# Mutating a minibinder against a Piscirickettsia salmonis thioesterase family protein

Target, a thioesterase family protein from Piscirickettsia salmonis: MTSRPIEKISYDGEFFSSKEMKLRFADFNAGAHFSNDAVLTLITDAHSDYLISKGLSLDNVNGSSIIFTAVTVNFLKEIAFAQLSSNTSLIMKIGLYQVEKTRLYFYHENINTEGQACHKALLEVAFMDNKIGKVVPTDSFVALYQ

Starting minibinder: MADVEIEPTVVERTPNRTVFDIVNLDTGRRFELDIRRDDDGDWNVRFDAVDNPALGLRVKLPGFKFTEDEALALARAGMAMLR

Modelled complex:
Amino acid sequence: MTSRPIEKISYDGEFFSSKEMKLRFADFNAGAHFSNDAVLTLITDAHSDYLISKGLSLDNVNGSSIIFTAVTVNFLKEIAFAQLSSNTSLIMKIGLYQVEKTRLYFYHENINTEGQACHKALLEVAFMDNKIGKVVPTDSFVALYQ
Amino acid sequence: MADVEIEPTVVERTPNRTVFDIVNLDTGRRFELDIRRDDDGDWNVRFDAVDNPALGLRVKLPGFKFTEDEALALARAGMAMLR
Repeated sequence: MTSRPIEKISYDGEFFSSKEMKLRFADFNAGAHFSNDAVLTLITDAHSDYLISKGLSLDNVNGSSIIFTAVTVNFLKEIAFAQLSSNTSLIMKIGLYQVEKTRLYFYHENINTEGQACHKALLEVAFMDNKIGKVVPTDSFVALYQ
Repeated sequence: MADVEIEPTVVERTPNRTVFDIVNLDTGRRFELDIRRDDDGDWNVRFDAVDNPALGLRVKLPGFKFTEDEALALARAGMAMLR
């Protein structure tokens, strides 16, 4: 069971978000490479930025909160910090990968300035009604990601 | 702001596999962190909640390995992100 390789992620669908994500010094380790754990923060920030652009937030999507329940990441290419510039950026693309009754799956892809994919990720989310405190069906949230 | 406080315990350490049992000291929740080389020679990191193995983080690395400190940092970030 634990010996099976983690699957390679592929996605050939459309992207509902494609946004420059500026990286900060804190995103890099002492060896001047992007910290591997910072990819999770970047995914969260990109999703949050998309919701903010729609007048929403992670804790208020029409009265519900987004709960991130699982994430799979394929690391493809390291990102080196450029010491001549204080601004290093990636393009984060997000697409709707799969819709289930109580889960949405998002494909995230980070692309460097040379057009190369550095990370591919599948993000599994649920929506929890803030008043009831229970996971609700995804039906009413799908249109947000078109 | 505080990093998630954890207590890791090594369960296995061989050249191709390291496994930690991890307790989130803030919540008492238990996780397993499994760092292993797969059959293709790629390193896989699996970080899953013991009480809900569907909740977790899976990372595939081509041909190189996280240090244990890097894997633990990844686990802390997973705890902060996932619920």

All structures and binding outcomes here come from computational prediction, and none has been measured.

## Ala73→Leu and Met81→Trp

Should this pair count as a gain of binding?

Prediction: No, it loses binding against the starting design, our first reference.

Both mutations enlarge side chains on the binder's helix. Leu73 meets target Asp37, as alanine does. Trp81 keeps methionine's contacts with target Leu40 and Phe68, gives up Ile43, reaches Val71 and Leu123, and adds hydrogen bonds. But the binder's Leu82 loses target Phe68 and Ala70, suggesting that the bulky ring displaces its neighbor.

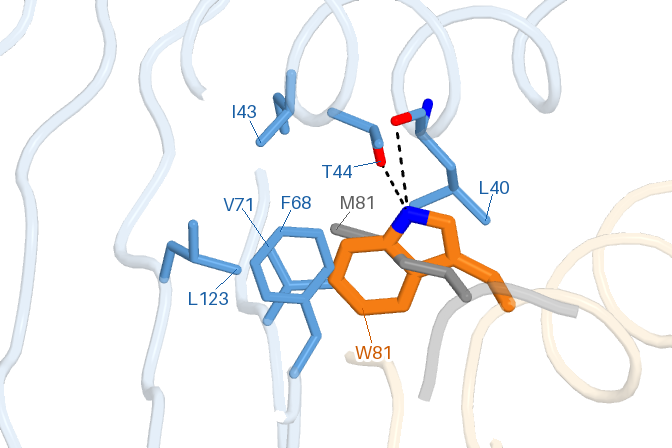
Met81→Trp near target Leu40, Phe68 and Val71, with the old side chain gray, the new one orange and target residues blue. Dashes in these pictures mark polar contacts in a single prediction; the text follows the consensus of the predictions, so the two can differ.

## Met1→Ser and Phe66→Lys

Do these mutations make the binder bind better?

Prediction: Yes, binding goes up, and this becomes the reference.

Binder position 1 has no steady target contact either way. In a binder loop, Lys66 abandons phenylalanine's packing against target Asn36 and Phe75, while the binder's Leu61 picks up Phe75. That rearrangement may help, but the contacts do not clearly explain the gain.

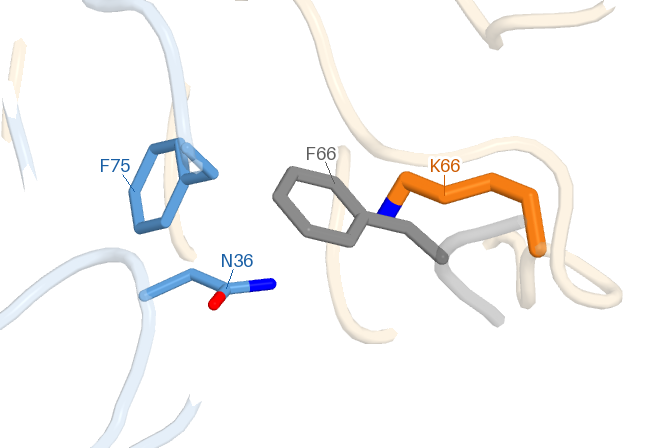
Phe66→Lys beside target Asn36 and Phe75.

## Arg36→Glu and Lys60→Trp

Is this a better, worse or equivalent binder?

Prediction: A much worse binder.

On the binder's third strand, Glu36 swaps arginine's hydrogen bond to the backbone of target Thr2 for one to Ser3. On the fifth strand, Trp60 keeps lysine's contacts and adds packing on target Asn74 and Phe75. However, the binder's Asp38 and Asp40 both leave target Pro5. Either the charge reversal or the larger ring could be responsible.

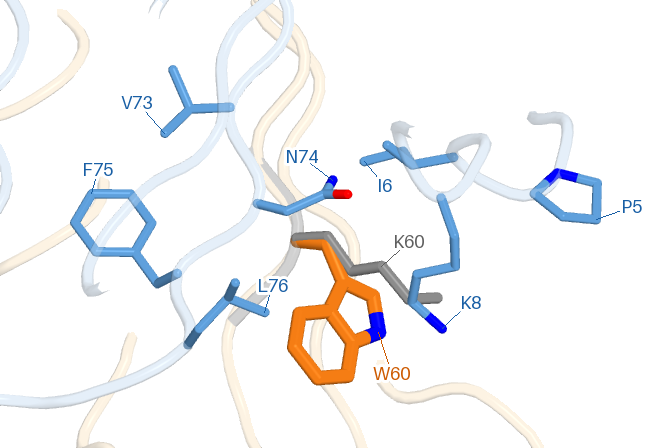
Lys60→Trp among target Ile6, Lys8, Asn74 and Phe75.

## Ala54→Thr and Leu55→Gln

Is this a gain-of-binding variant?

Prediction: No, binding is neutral, so the reference stays.

These binder residues lead into the fifth strand and only graze the target around Thr69 and Ala70, before and after. So little contact probably leaves room for polar replacements.

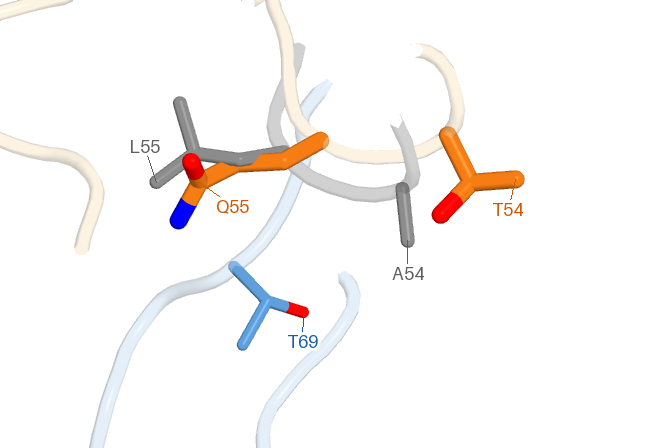
Ala54→Thr and Leu55→Gln near target Thr69.

## Arg58→Gln and Leu74→Tyr

Does binding improve with these two?

Prediction: No, it binds much worse.

Gln58 retains arginine's packing and its backbone hydrogen bonds to target Val71 and Val73, but removes a positive charge. On the helix, Tyr74 gains a hydrogen bond to target Asn36 and trades Asp37 for Phe75, while the binder's Ala77 loses target Leu40. The ring may unseat the helix, though the lost charge could matter too.

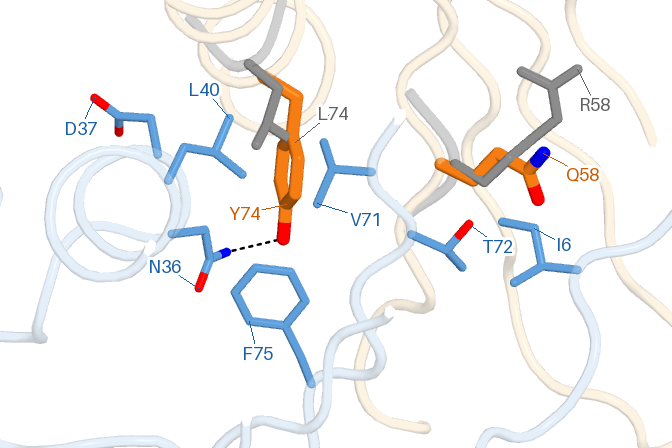
Arg58→Gln and Leu74→Tyr with target Ile6, Asn36, Asp37 and Phe75.

## Asn44→His and Lys60→Met

How does this pair compare: better, worse or equivalent?

Prediction: Worse.

On the binder's fourth strand, His44 still touches target Ile6 but lacks asparagine's hydrogen bond to its backbone. Met60 preserves lysine's contacts without its charge. Binder Asp38 and Asp40 again leave target Pro5, hinting at a looser hold on the target's N-terminal loop.

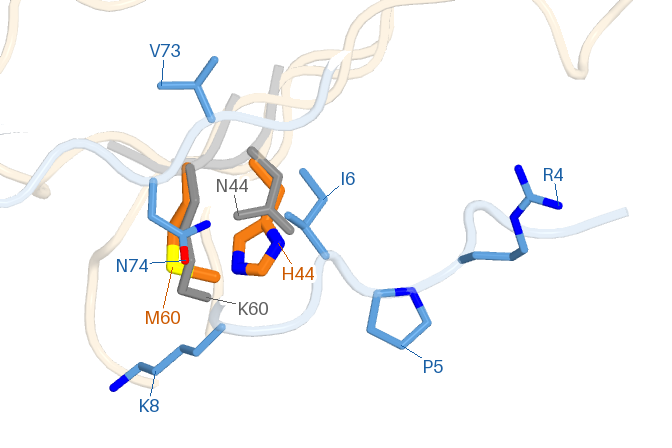
Asn44→His and Lys60→Met around target Ile6 and Lys8.

## Asp39→Glu and Arg46→Lys

Should these mutations be considered a gain?

Prediction: No, binding is essentially unchanged.

The longer Glu39 reaches from a binder loop to target Pro5, which aspartate only brushes. Lys46 reproduces arginine's hydrogen bond to the backbone of target Arg4 and its packing on Ile6. Both swaps conserve charge, which may explain the tolerance.

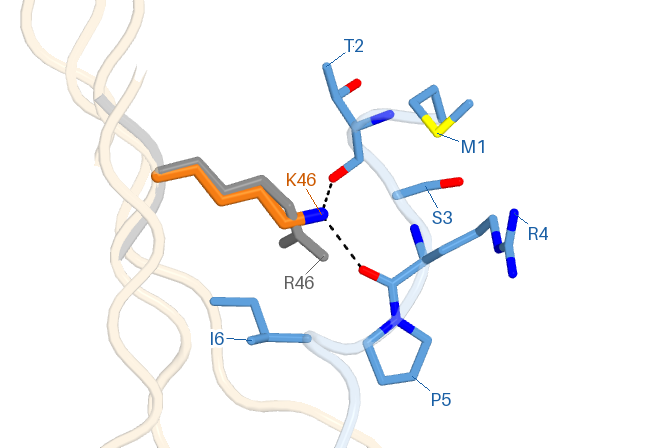
Arg46→Lys beside target Arg4 and Ile6.

## Asp38→Asn and Ala54→Ser

Does this variant hold the target more tightly?

Prediction: No, binding stays about the same.

Asn38 lets go of target Pro5, and Ser54 remains as peripheral as alanine. The binder's Asn44 also loses its hydrogen bond to target Ile6, so neither that bond nor the Pro5 contact looks essential.

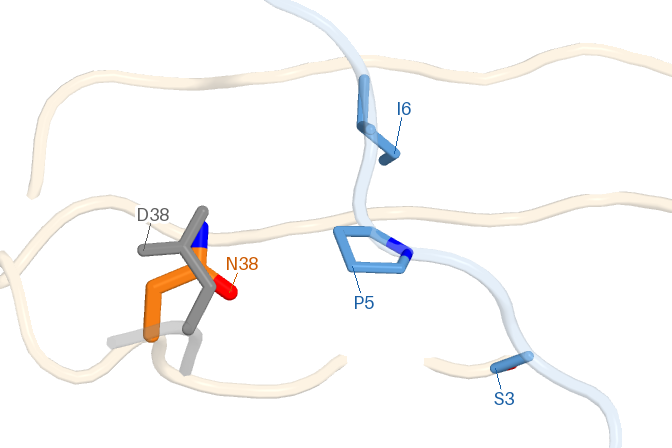
Asp38→Asn near target Ser3 and Pro5.

## Leu55→Ser and Leu61→Phe

Better, worse or equivalent binding?

Prediction: Equivalent.

On the binder's fifth strand, Ser55 turns a glancing contact into a hydrogen bond with the backbone of target Thr69. Phe61 keeps leucine's contact with target Phe75 and adds Asn36, while binder Lys66 forms a salt bridge with target Glu78. These additions may merely replace interactions with water.

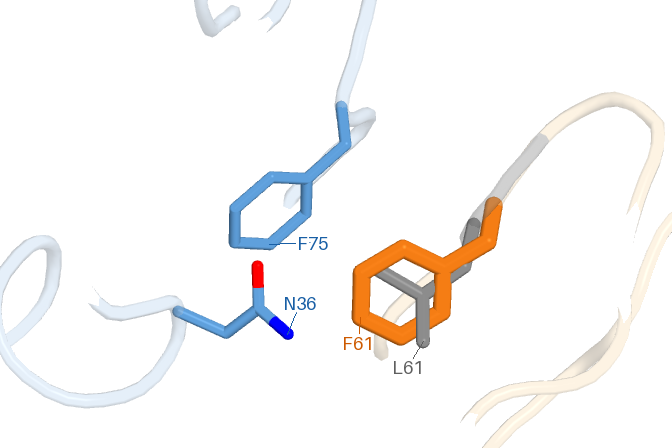
Leu61→Phe beside target Asn36 and Phe75.

## Lys60→Trp and Arg83→Gln

Does this combination count as a gain of binding?

Prediction: No, it loses binding.

At the binder's C-terminus, Gln83 keeps arginine's packing on target Ile67 and backbone hydrogen bond with Phe68. Trp60 again adds packing on target Asn74 and Phe75, and binder Asp38 and Asp40 again lose Pro5. The repeat casts suspicion on replacing Lys60, without isolating it.

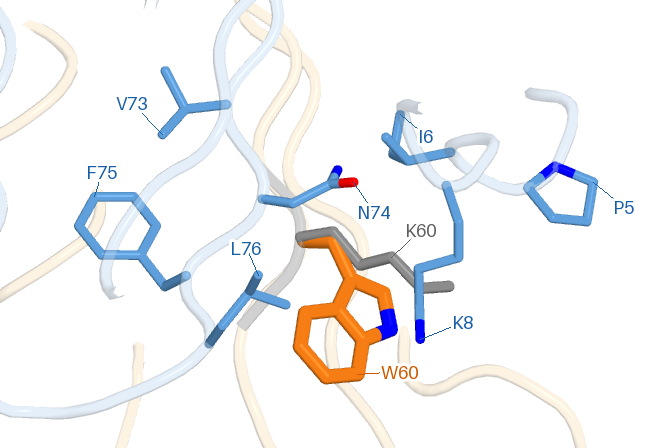
Lys60→Trp with target Pro5, Lys8, Asn74 and Phe75.

## Leu55→Tyr and Ala73→Met

Do these side chains improve binding?

Prediction: No, it stays roughly level.

Tyr55 rests on target Thr69, which leucine only grazes, and Met73 meets target Asp37 as alanine does. Binder Asp40 gains a salt bridge with target Lys8, but contacts with target Pro5 and Leu40 are lost elsewhere. The changes may cancel out.

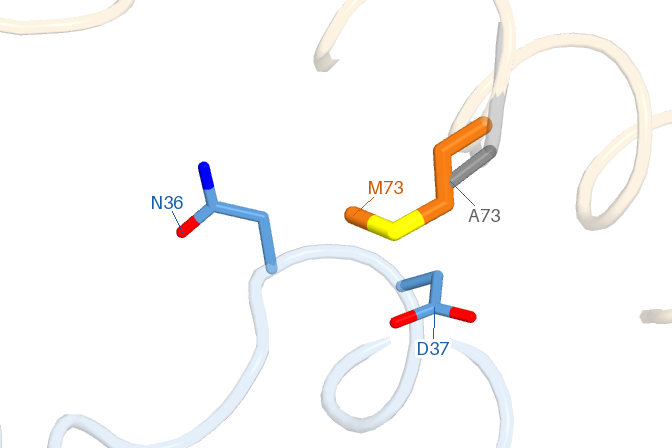
Ala73→Met near target Asn36 and Asp37.

## Asp40→Trp and Lys60→Asp

Does this come out better, worse or equivalent?

Prediction: Far worse.

In a binder loop, Trp40 packs on target Arg4 where aspartate touches Pro5. The short, acidic Asp60 loses target Lys8 and the backbone hydrogen bond with Phe75. Binder Asn44 and Arg46 also lose their hydrogen bonds to the target's N-terminal loop. Both the strand pairing and the hold on that loop appear to fray.

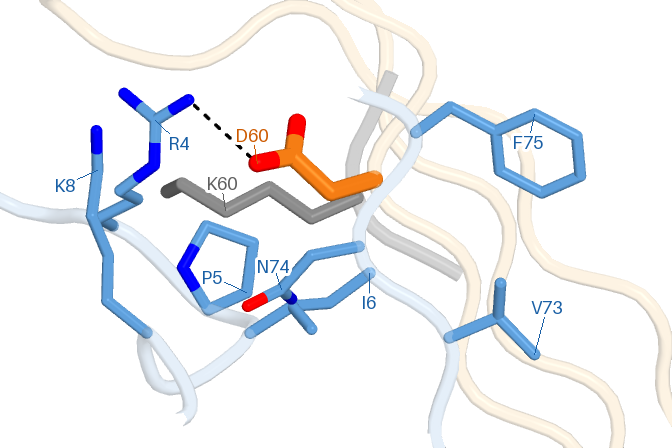
Lys60→Asp among target Ile6, Lys8, Val73 and Phe75.

## Arg58→Lys and Arg83→Lys

Should this be called a gain-of-binding variant?

Prediction: No, binding is neutral.

Both binder lysines keep the arginines' packing and backbone hydrogen bonds, and Lys58 adds a salt bridge with target Glu7. A long, positive side chain seems sufficient at both sites.

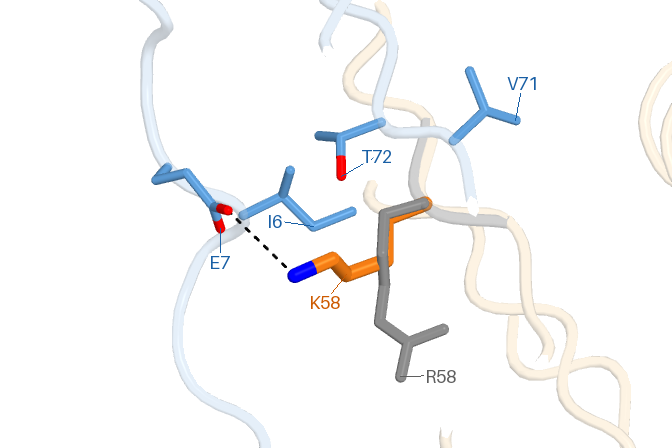
Arg58→Lys near target Ile6, Glu7 and Thr72.

## Ala54→Gly and Gly56→Lys

Does this pair make the binder bind better?

Prediction: Yes, binding rises, making this the new reference.

Gly54 stays at the margin, now also brushing target Glu124. Lys56 keeps glycine's backbone hydrogen bonds with target Thr69 and Val71. The contacts reveal little, but lysine generally suits a strand better than glycine does, and glycine eases turns. Together they may steady the binder's pairing strand.

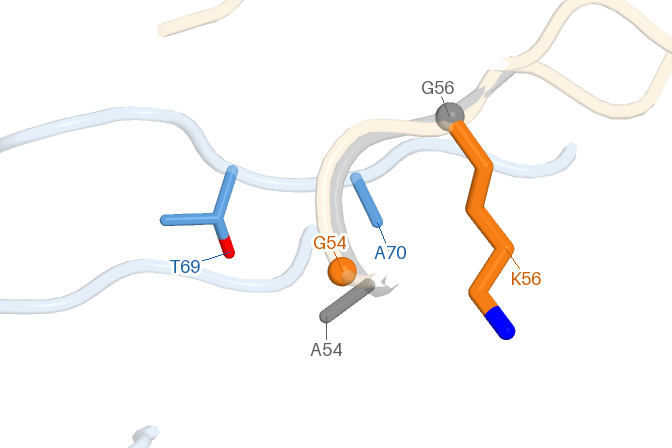
Ala54→Gly and Gly56→Lys beside target Thr69 and Ala70.

## Asp38→Glu and Ala77→Asn

Is the result a better, worse or equivalent binder?

Prediction: A worse binder.

Glu38 loosens aspartate's contact with target Pro5. On the helix, Asn77 retains alanine's packing on target Asp37 and Leu40 and adds hydrogen bonds to Asp37 and Thr41. Since losing Pro5 is tolerated with Asn38, the likelier cost is a larger, polar group between the helices.

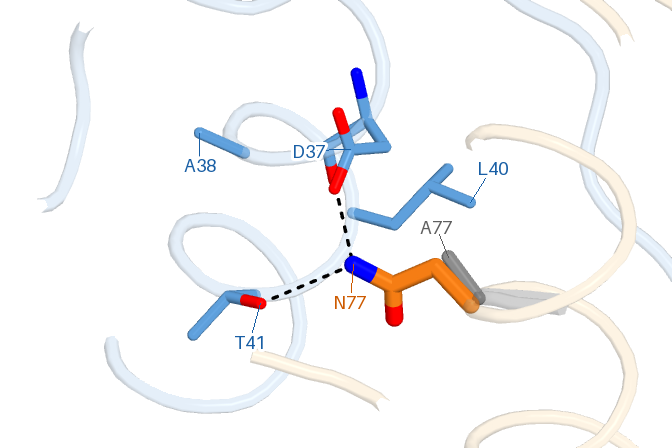
Ala77→Asn against target Asp37, Leu40 and Thr41.

## Leu74→Met and Leu82→Met

Do two methionines amount to a gain?

Prediction: No, binding drops.

Met74 adds target Leu40 to leucine's contacts with Asn36 and Asp37. Met82 keeps target Phe68 and Val71 but loses Ala70. The binder's Arg83 gains a salt bridge with target Asp59 while losing Ile67 and its backbone hydrogen bond with Phe68. Branched leucine may anchor the binder's tail better.

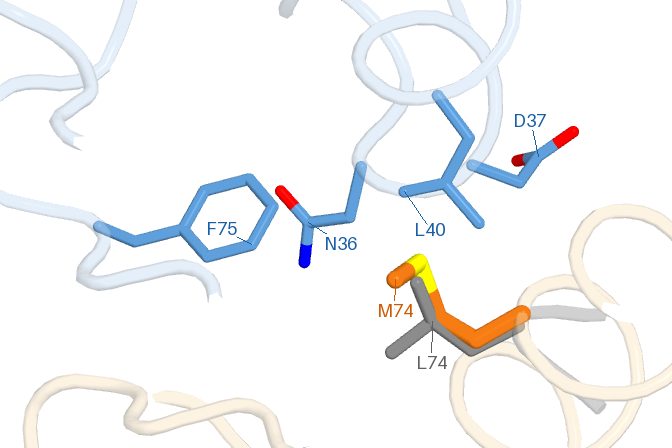
Leu74→Met near target Asn36, Asp37 and Leu40.

## Arg36→Leu and Asp40→Ser

Does binding go up with these mutations?

Prediction: No, it stays about the same.

Leu36 touches target Ser3 just as arginine does, and Ser40 gives up target Pro5. Binder Lys60 and Lys65 gain hydrogen bonds to target Ile6 and Asn36, respectively. Neither original side chain seems indispensable.

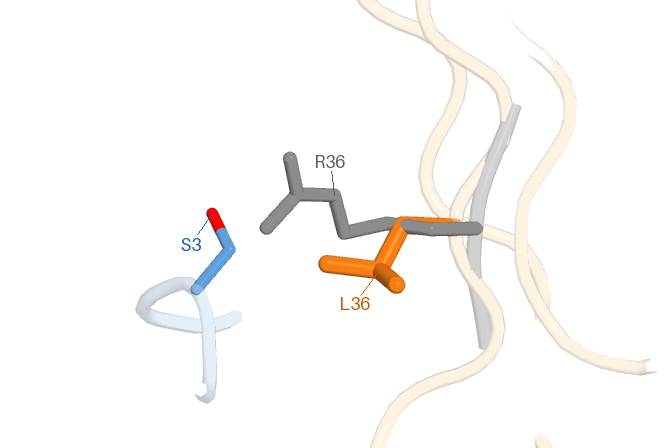
Arg36→Leu beside target Ser3.

## The best design and what this target wants

The best design carries Met1→Ser, Ala54→Gly, Gly56→Lys and Phe66→Lys. It is predicted to bind far better than the start, with a confidently modelled interface.

Final sequence: SADVEIEPTVVERTPNRTVFDIVNLDTGRRFELDIRRDDDGDWNVRFDAVDNPGLKLRVKLPGFKKTEDEALALARAGMAMLR

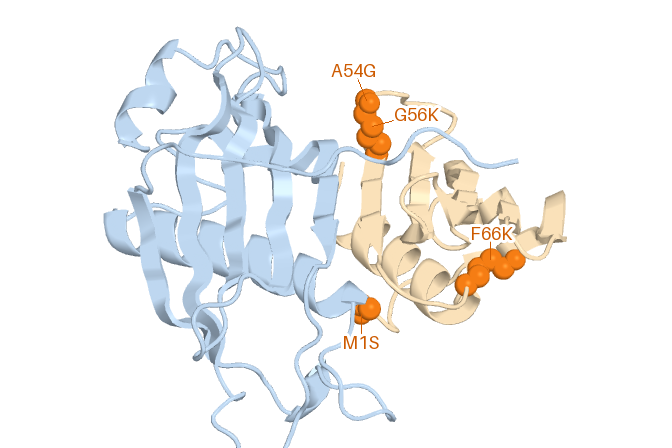
The final complex, with the target pale blue, the binder pale orange and side chains that differ from the start as orange spheres.

The predictions favor a binder strand whose positions 56, 58 and 60 pair, backbone to backbone, with target Thr69, Val71, Val73 and Phe75. They favor lysine at 56 together with glycine at 54, and long, positive side chains at 58 and 60. Every variant replacing Lys60 fares worse, though always alongside another mutation.

Hydrophobic binder residues carry much of the rest: Leu57, Met81 and Leu82 cover the patch around target Leu40, Phe68 and Val71, while Val59, Leu61 and Pro62 cover Phe75. Against the target's helix, the predictions favor keeping leucine at 74 and a small alanine at 77. Binder Asn44 and Arg46 hold the target's N-terminal loop, with lysine an acceptable substitute at 46. Binder position 55 is permissive, and 66 needs no aromatic ring.

The changes to avoid appear to be bulky rings at binder positions 60, 74 and 81, an acid at 60, and anything that pulls the tail off target Phe68. Extra contacts alone are a poor guide to predicted binding.